# Nanobody replacements against a regulator of ribonuclease activity B domain

The target is a regulator of ribonuclease activity B domain-containing protein, possibly represented here by a single domain. Its site spans strands, helices and loops, where acidic side chains mingle with hydrophobic ones.

Target sequence: MEFPTDDNGQILAEMHQEGVDLNKSHTLDFFILFEKQADAEKFAKVISEDDLAPATKHQKCPDTGVFEVLVSIEMVPDHQLITDMENYLESIANPLNGYGDGWGILAE

Starting nanobody sequence: QLQLVESGGGLVQAGGSLRLSCTASGSTYMMGWFRQGPGKEREFVAMINVRGGYTYYADSVKGRFTISRDNAKNTLYLQMNSLKSEDTAVYYCAARPFATWTFDVWGKGTRVTVSS

In silico complex, binder last:
């Protein structure tokens, strides 16, 4: 299985090598960072009203004190779909002073 | 297994500058610098997100330190200017290699000593 050479392609390749089945649906968690709690809450509210109705939760990072919103989406971890989702989430987050910080597949 | 190796520490006069580097053995998401001074707990210095669009600094270093990264080289930098004696510490590179809530991987540290 070959992967694109960008950051997401490298991450997918590492997951594949570690035994993750990339052909099935997983819960993917996308991380968005905010300096202010109010901005994180506003972002979470906007996302909760999205037609995809993704699950969200947010908390303060214990190491930095920066707030994070976790956007959880059931999807096949396809490179194009992941990249499109990151760009979509950032398009909503950036006007609220939010910035993406990657994605992952949490253990169920 | 992801590994982080710091370099660039040393002895410098107050008011001087140093640049620390941290080379990662693979891809990472959020990266940051922490430090531990003599007799103190480890404290946060600076962080940078995966794409480099967001940086965040501890109040004690804001305006004097600049964090940056070069993802093509898997390298994190800390430019330290206007150094003060209270900046004397072992500086640790840290990384979040996957979407987790905390920094999971830490370097062994590089010592910075600021003399008056």
């Amino acid at each position: 299985m070959e992967f694109p050479t960008d950051d997401n392609g490298q991450i997918l390749a590492e997951m594949h090598q570690e035994g993750v089945d990339l052909n099935k649906s997983h819960t993917l968690d996308f991380f968005i960072l905010f300096e202010k709690q109010a901005d994180a809450e506003k972002f979470a509210k906007v996302i909760s009203e999205d037609d995809l109705a993704p699950a969200t939760k947010h908390q303060k990072c214990p190491d930095t004190g920066v707030f994070e919103v976790l956007v959880s989406i059931e999807m096949v971890p396809d490179h194009q779909l992941i990249t499109d989702m990151e760009n979509y989430l950032e398009s909503i987050a950036n006007p609220l002073n939010g910035y993406g910080d990657g994605w992952g597949i949490l253990a169920e | 297994q992801l590994q982080l190796v710091e370099s660039g520490g040393g002895l410098v006069q107050a008011g001087g500058s140093l640049r620390l580097s941290c080379t990662a053995s693979g891809s990472t998401y959020m990266m940051g610098w922490f430090r531990q001074g003599p007799g103190k707990e480890r404290e946060f210095v600076a962080m940078i997100n995966v794409r480099g669009g967001y940086t965040y600094y501890a109040d004690s270093v804001k305006g004097r330190f600049t964090i940056s990264r070069d993802n093509a080289k898997n390298t994190l930098y800390l430019q330290m200017n206007s150094l003060k004696s209270e900046d004397t510490a072992v500086y640790y590179c840290a990384a979040r290699p996957f979407a987790t809530w905390t920094f999971d991987v830490w370097g062994k540290g590089t010592r910075v000593t600021v003399s008056s």

All structures and binding outcomes here are computed predictions, and none comes from an experiment. Numbering runs sequentially along each chain and follows no antibody scheme. Residues belong to the binder unless identified as the target's, and CDR1, CDR2 and CDR3 are its variable loops. Each candidate is made from, and compared with, the incumbent, the best design so far.

## 1. N49K

What happens when CDR2 carries N49K?

The replacement is predicted to impair binding. N49 hydrogen-bonds to the backbone of target G100 and rests against target D101. The lysine candidate cannot be placed reliably, so its contacts are unknown, but the longer side chain may not fit this close approach.

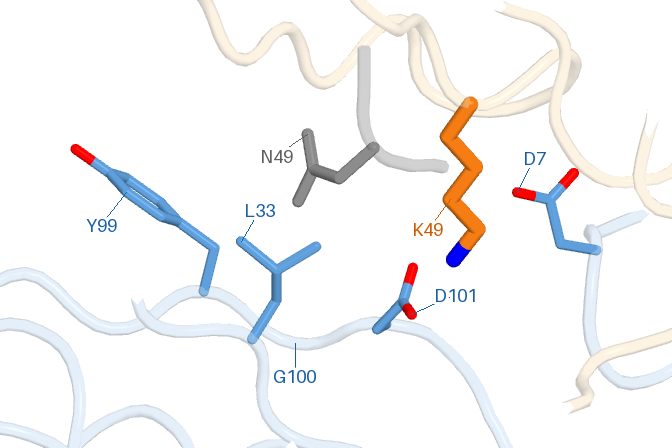
N49K is shown with the old side chain gray, the new one orange, and target residues, including G100 and D101, blue. Throughout, dashed lines are the polar contacts of just the one model drawn; only those that persist from model to model count as bonds in the text.

## 2. N49H

How does N49H fare at the same position?

It is predicted to be deleterious, and no dependable binding arrangement emerges. Histidine can form hydrogen bonds, as lysine can, so asparagine's compact shape may be what suits the backbone of target G100. N49 stays.

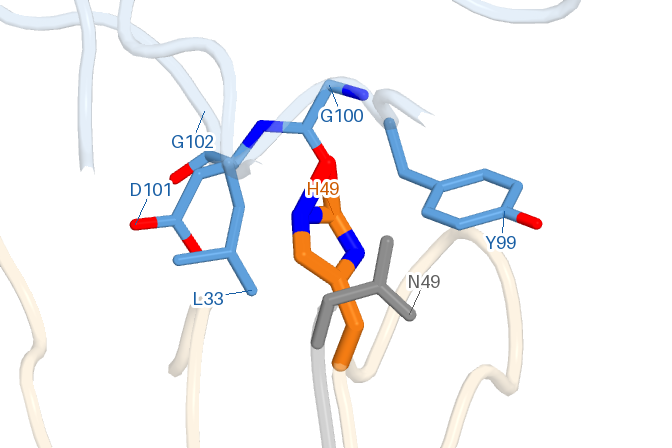
N49H is shown with target G100, D101 and G102.

## 3. Y54V

What does Y54V, further along CDR2, do?

Predicted affinity decreases. Y54 lies against target L33, V66 and Y99, a largely hydrophobic patch. Valine is hydrophobic too but probably too short to cover it, although the modelled complex is too uncertain to show this.

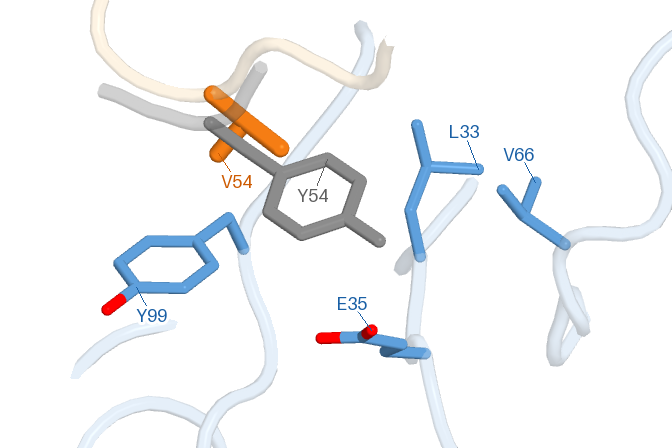
Y54V appears with target L33, V66 and Y99.

## 4. M30I+T102H

What follows from changing CDR1 and CDR3 together with M30I+T102H?

The pair is predicted to be damaging. In the incumbent, the backbone of M30 hydrogen-bonds to target D101, and T102 touches target loop residue P62. With no trustworthy model of the candidate, neither replacement can be singled out.

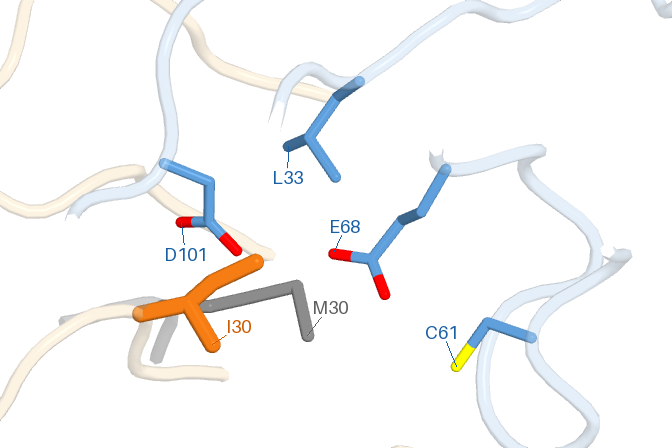
M30I is shown with target L33, E68 and D101.

## 5. M30R

How does M30R compare with the incumbent?

It is predicted to be neutral, so M30 stays. Arginine forms salt bridges with target E68 and D101, and F98 gains contact with target M15, but the backbone hydrogen bond to target D101 disappears. That loss, or the cost of confining a long charged side chain, may offset the gains.

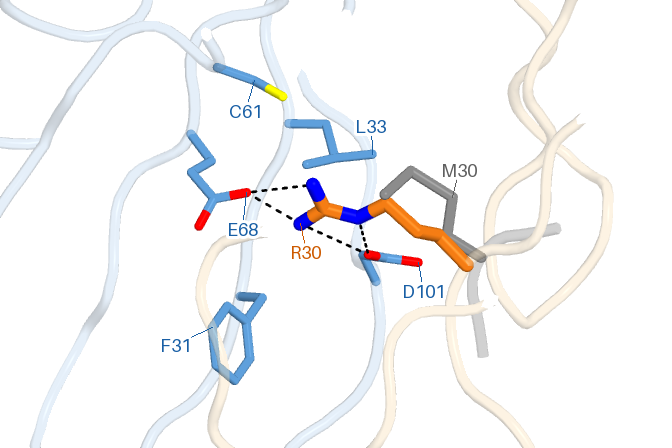
M30R is drawn with target F31, E68 and D101.

## 6. M30S

And what of M30S?

This replacement is predicted to improve binding and enters the incumbent. Serine keeps the backbone hydrogen bond to target D101 and also bonds to it through its hydroxyl. Y29 now touches target D101, and F98 meets target I11. A small donor seems to suit this carboxylate because it engages it without displacing the backbone.

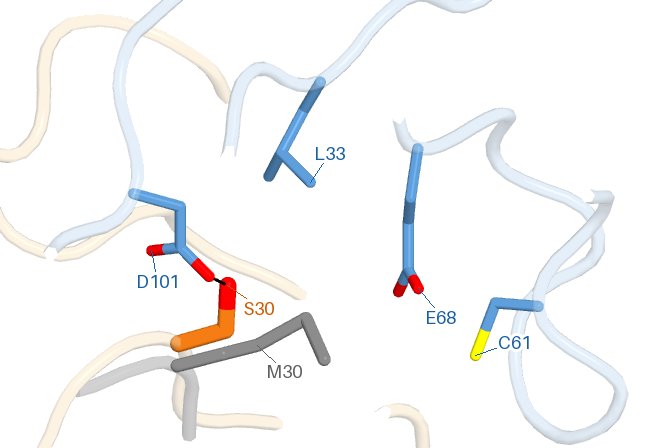
M30S appears with target L33, E68 and D101.

## 7. R96F

What is the effect of R96F in CDR3?

Predicted affinity falls. R96 leans on target F31 and engages target D101 through a salt bridge and a hydrogen bond to its backbone. Phenylalanine cannot supply those polar interactions and finds no lasting contact of its own, which probably explains the decline.

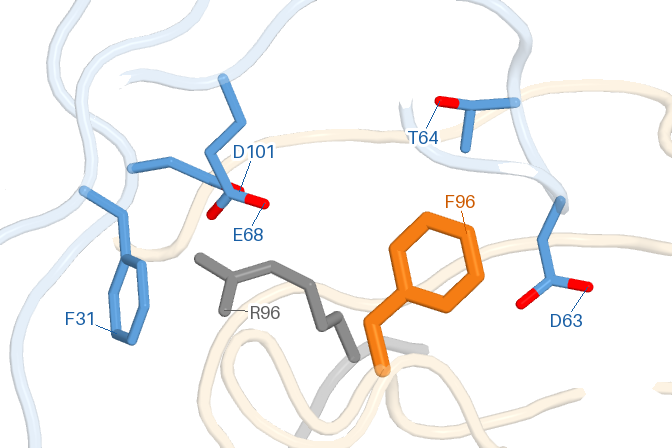
R96F is shown with target F31, E68 and D101.

## 8. V50L

How does the interface respond to V50L in CDR2?

The replacement is predicted to be deleterious. Leucine keeps the backbone hydrogen bond to target D101, but its packing shifts from that residue to target D7, while M47 gains contact with target V66. Valine may fit more snugly, though the contacts offer no clear explanation.

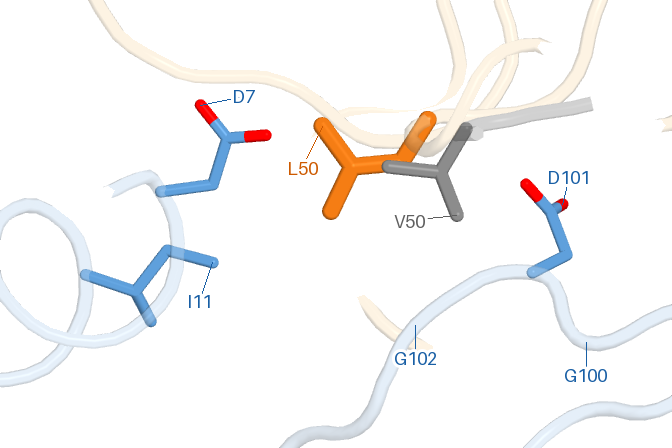
V50L is drawn with target D7 and D101.

## 9. R51N+F98N

What comes of R51N+F98N, in CDR2 and CDR3?

The pair is predicted to be tolerated, with no clear gain, and the incumbent stands. R51's salt bridges to target helix residues E86 and E90 give way to a glancing contact with the latter. Position 98 lets go of target I11, while N49 and Y54 lose their packing against target D101 and L33, respectively. These interactions appear dispensable, perhaps because exposed charges are well served by water.

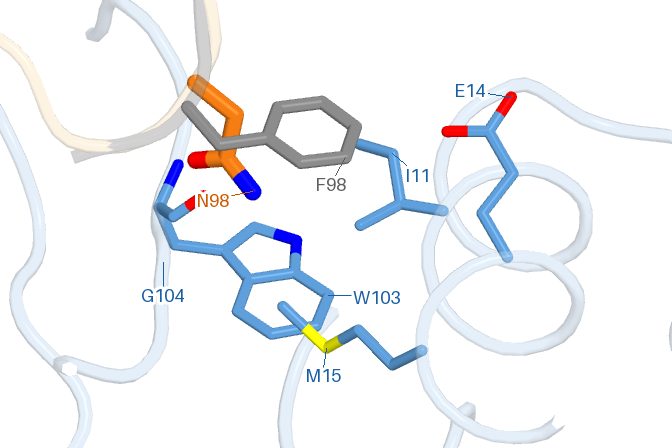
F98N is shown with target I11, E14 and M15.

## 10. R51Y+Y54R

What if CDR2 exchanges residues through R51Y+Y54R?

Predicted affinity decreases sharply, and the nanobody has no reliable placement. The exchange removes a positive charge beside target E86 and E90 and introduces one where tyrosine covers target L33, V66 and Y99. Candidates 3 and 9 make Y54R the likelier cause, but it is not isolated here.

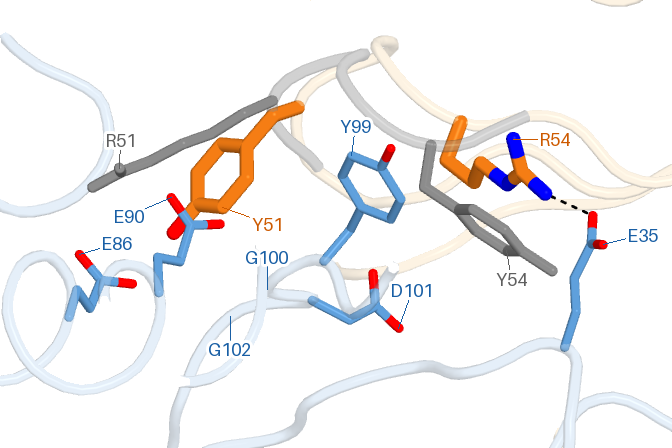
R51Y+Y54R appears with target E35, E86, E90 and Y99.

## 11. S30L+W101K

How does S30L+W101K perform?

It is predicted to be severely damaging. Leucine lacks the hydroxyl that bonds to target D101, and lysine lacks the broad ring that W101, in CDR3, spreads across target K57, Q59, E68 and L70. Either loss could matter, and the modelled complex is too doubtful to distinguish them.

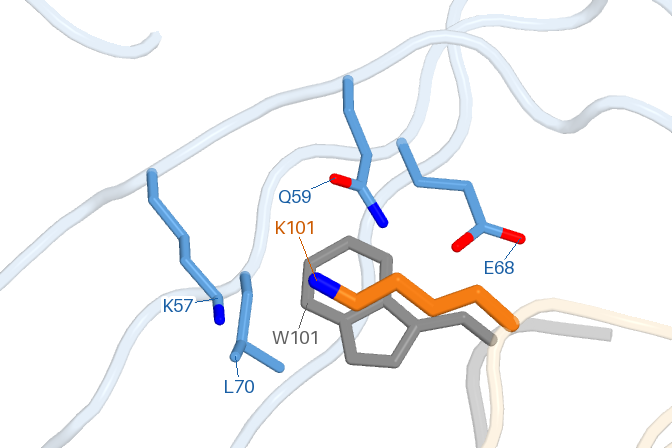
W101K is shown with target K57, Q59, E68 and L70.

## 12. P97R+T100S

What does P97R+T100S do within CDR3?

The pair is predicted to be advantageous and is carried forward. P97 has no persistent partner, whereas R97 forms a salt bridge with target helix residue E18. Position 100 only grazes the target before and after. M47 and Y54 gain packing against target V66 and E35, respectively, while N49 loses its packing against target D101. The new charge pair is a plausible cause, but neither replacement is tested alone.

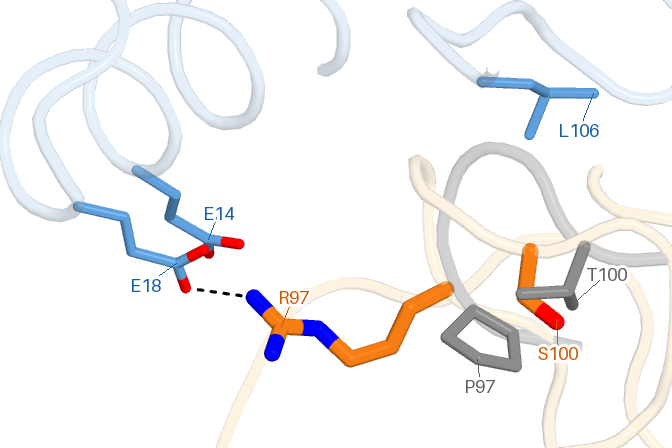
P97R+T100S is drawn with target E14, E18 and L106.

## 13. Y54H

What happens when Y54H trades one aromatic ring for another?

Binding is predicted to be greatly impaired. Histidine hydrogen-bonds to target E35 and still touches target Y99, but loses target L33 and V66. Further away, T102 and F103 lose contact with target P62 and D63, although A99 reaches target L106. Together with valine and arginine, this suggests that position 54 needs a large, mostly nonpolar ring.

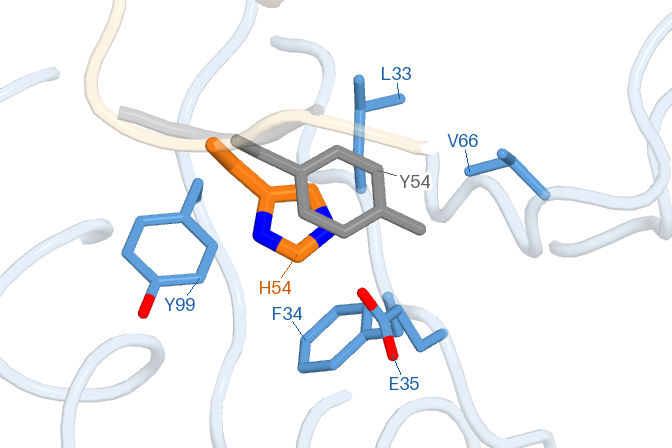
Y54H appears with target L33, E35, V66 and Y99.

## 14. M47Y

How does M47Y, just before CDR2, fare?

It is predicted to be strongly deleterious. M47 touches target T64 and V66, while tyrosine touches target T64 and L33 and hydrogen-bonds to target D101. Polar contacts appear elsewhere, including a salt bridge from R96 to target E68, but Y29 and S30 lose their hold on target D101. The bulky ring may disrupt an arrangement worth more than the contacts it adds.

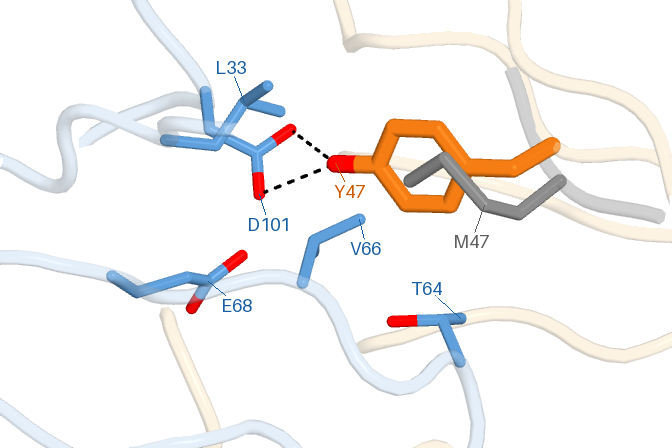
M47Y is shown with target L33, T64, V66 and D101.

## 15. Y29H+R51Y

What results from Y29H+R51Y, in CDR1 and CDR2?

Predicted affinity decreases. Histidine keeps Y29's contacts with target G102 and W103 and bonds to the backbone of target D101, but gives up target I11. Y51 trades a salt bridge with target E90 for a hydrogen bond to target E86. Amid other rearrangements, M47 and Y54 leave target V66. Lost hydrophobic packing may outweigh the polar gains, though the blame cannot be divided.

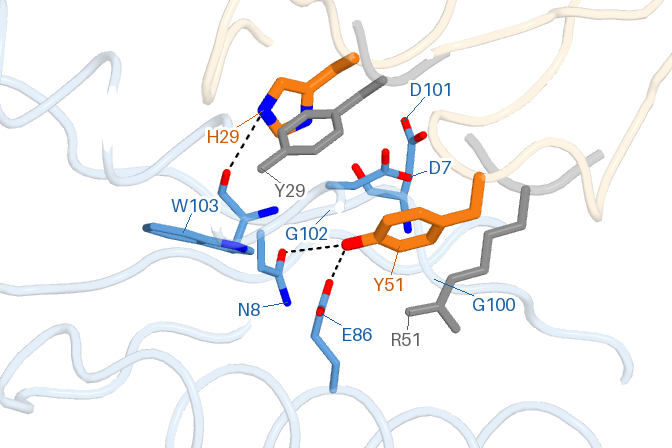
Y29H+R51Y is drawn with target E86, D101, G102 and W103.

## 16. Y29R

What is the effect of Y29R?

It is predicted to be beneficial and joins the incumbent. Arginine gives up tyrosine's contacts with target I11, G102 and W103, lies against target F31, and engages target D101 by a salt bridge and a hydrogen bond to its backbone. R96 leaves target F31 and pairs with target E68. Positive charge in this acidic region plausibly repays the lost packing, as a mostly uncharged histidine might not.

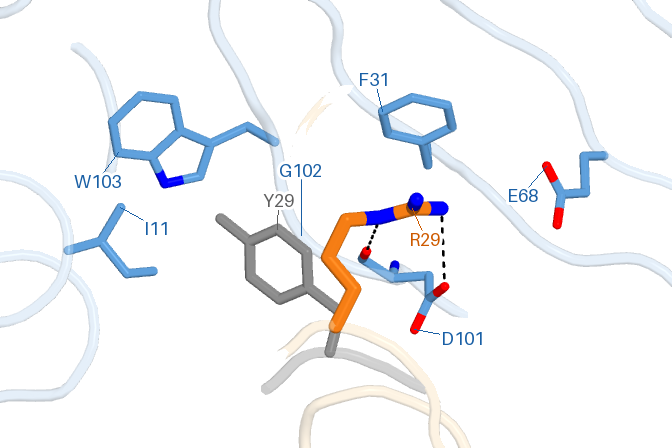
Y29R appears with target F31, E68, D101 and W103.

## 17. S100M

What does S100M change in CDR3?

Predicted affinity increases, and the replacement is kept. Serine merely brushes target F31, whereas methionine reaches target L70 and L106, taking over the latter from A99. R97 also gains a salt bridge to target E14. A long nonpolar side chain probably covers leucines that serine and threonine are too short to engage well.

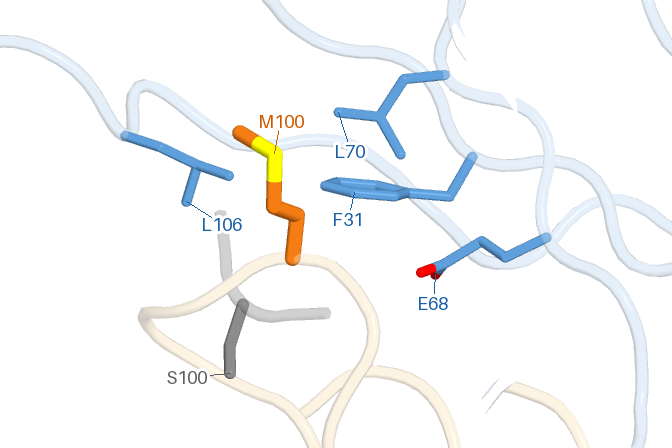
S100M is shown with target F31, L70 and L106.

## What the predictions favor

Candidate 17 is the best design overall. It carries Y29R+M30S+P97R+T100M relative to the start and is predicted to bind far better.

Final sequence: QLQLVESGGGLVQAGGSLRLSCTASGSTRSMGWFRQGPGKEREFVAMINVRGGYTYYADSVKGRFTISRDNAKNTLYLQMNSLKSEDTAVYYCAARRFAMWTFDVWGKGTRVTVSS

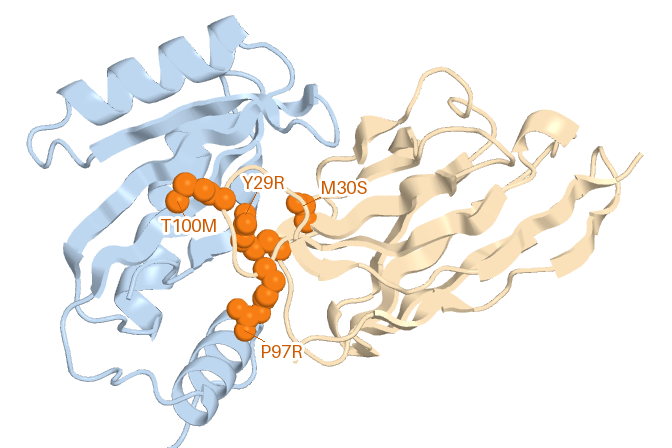
The whole final complex shows the target in pale blue and the binder in pale orange, with side chains that differ from the start as orange spheres.

The predictions favor a binder organized around target D101, with arginine at 29, a small hydrogen-bond donor at 30 and valine at 50, while asparagine at 49 bonds to the neighboring target backbone. Arginine at 96 pairs with target E68, and arginine at 97 with target E14 and E18. Positive charge is not rewarded everywhere: it brings no gain at 30, fares poorly at 49 and appears dispensable at 51.

Around this polar center, the models favor tyrosine at 54 over target V66 and Y99, methionine at 47 against target T64 and V66, and methionine at 100 against target L70 and L106. W101 covers the target's strands and F103 holds its loop at D63, though neither is tested alone. The predictions argue against enlarging 47, 49 or 50, shrinking 54, replacing the charge at 96 with a nonpolar ring, or adding contacts at the expense of the hydrogen bonds between S30 and target D101.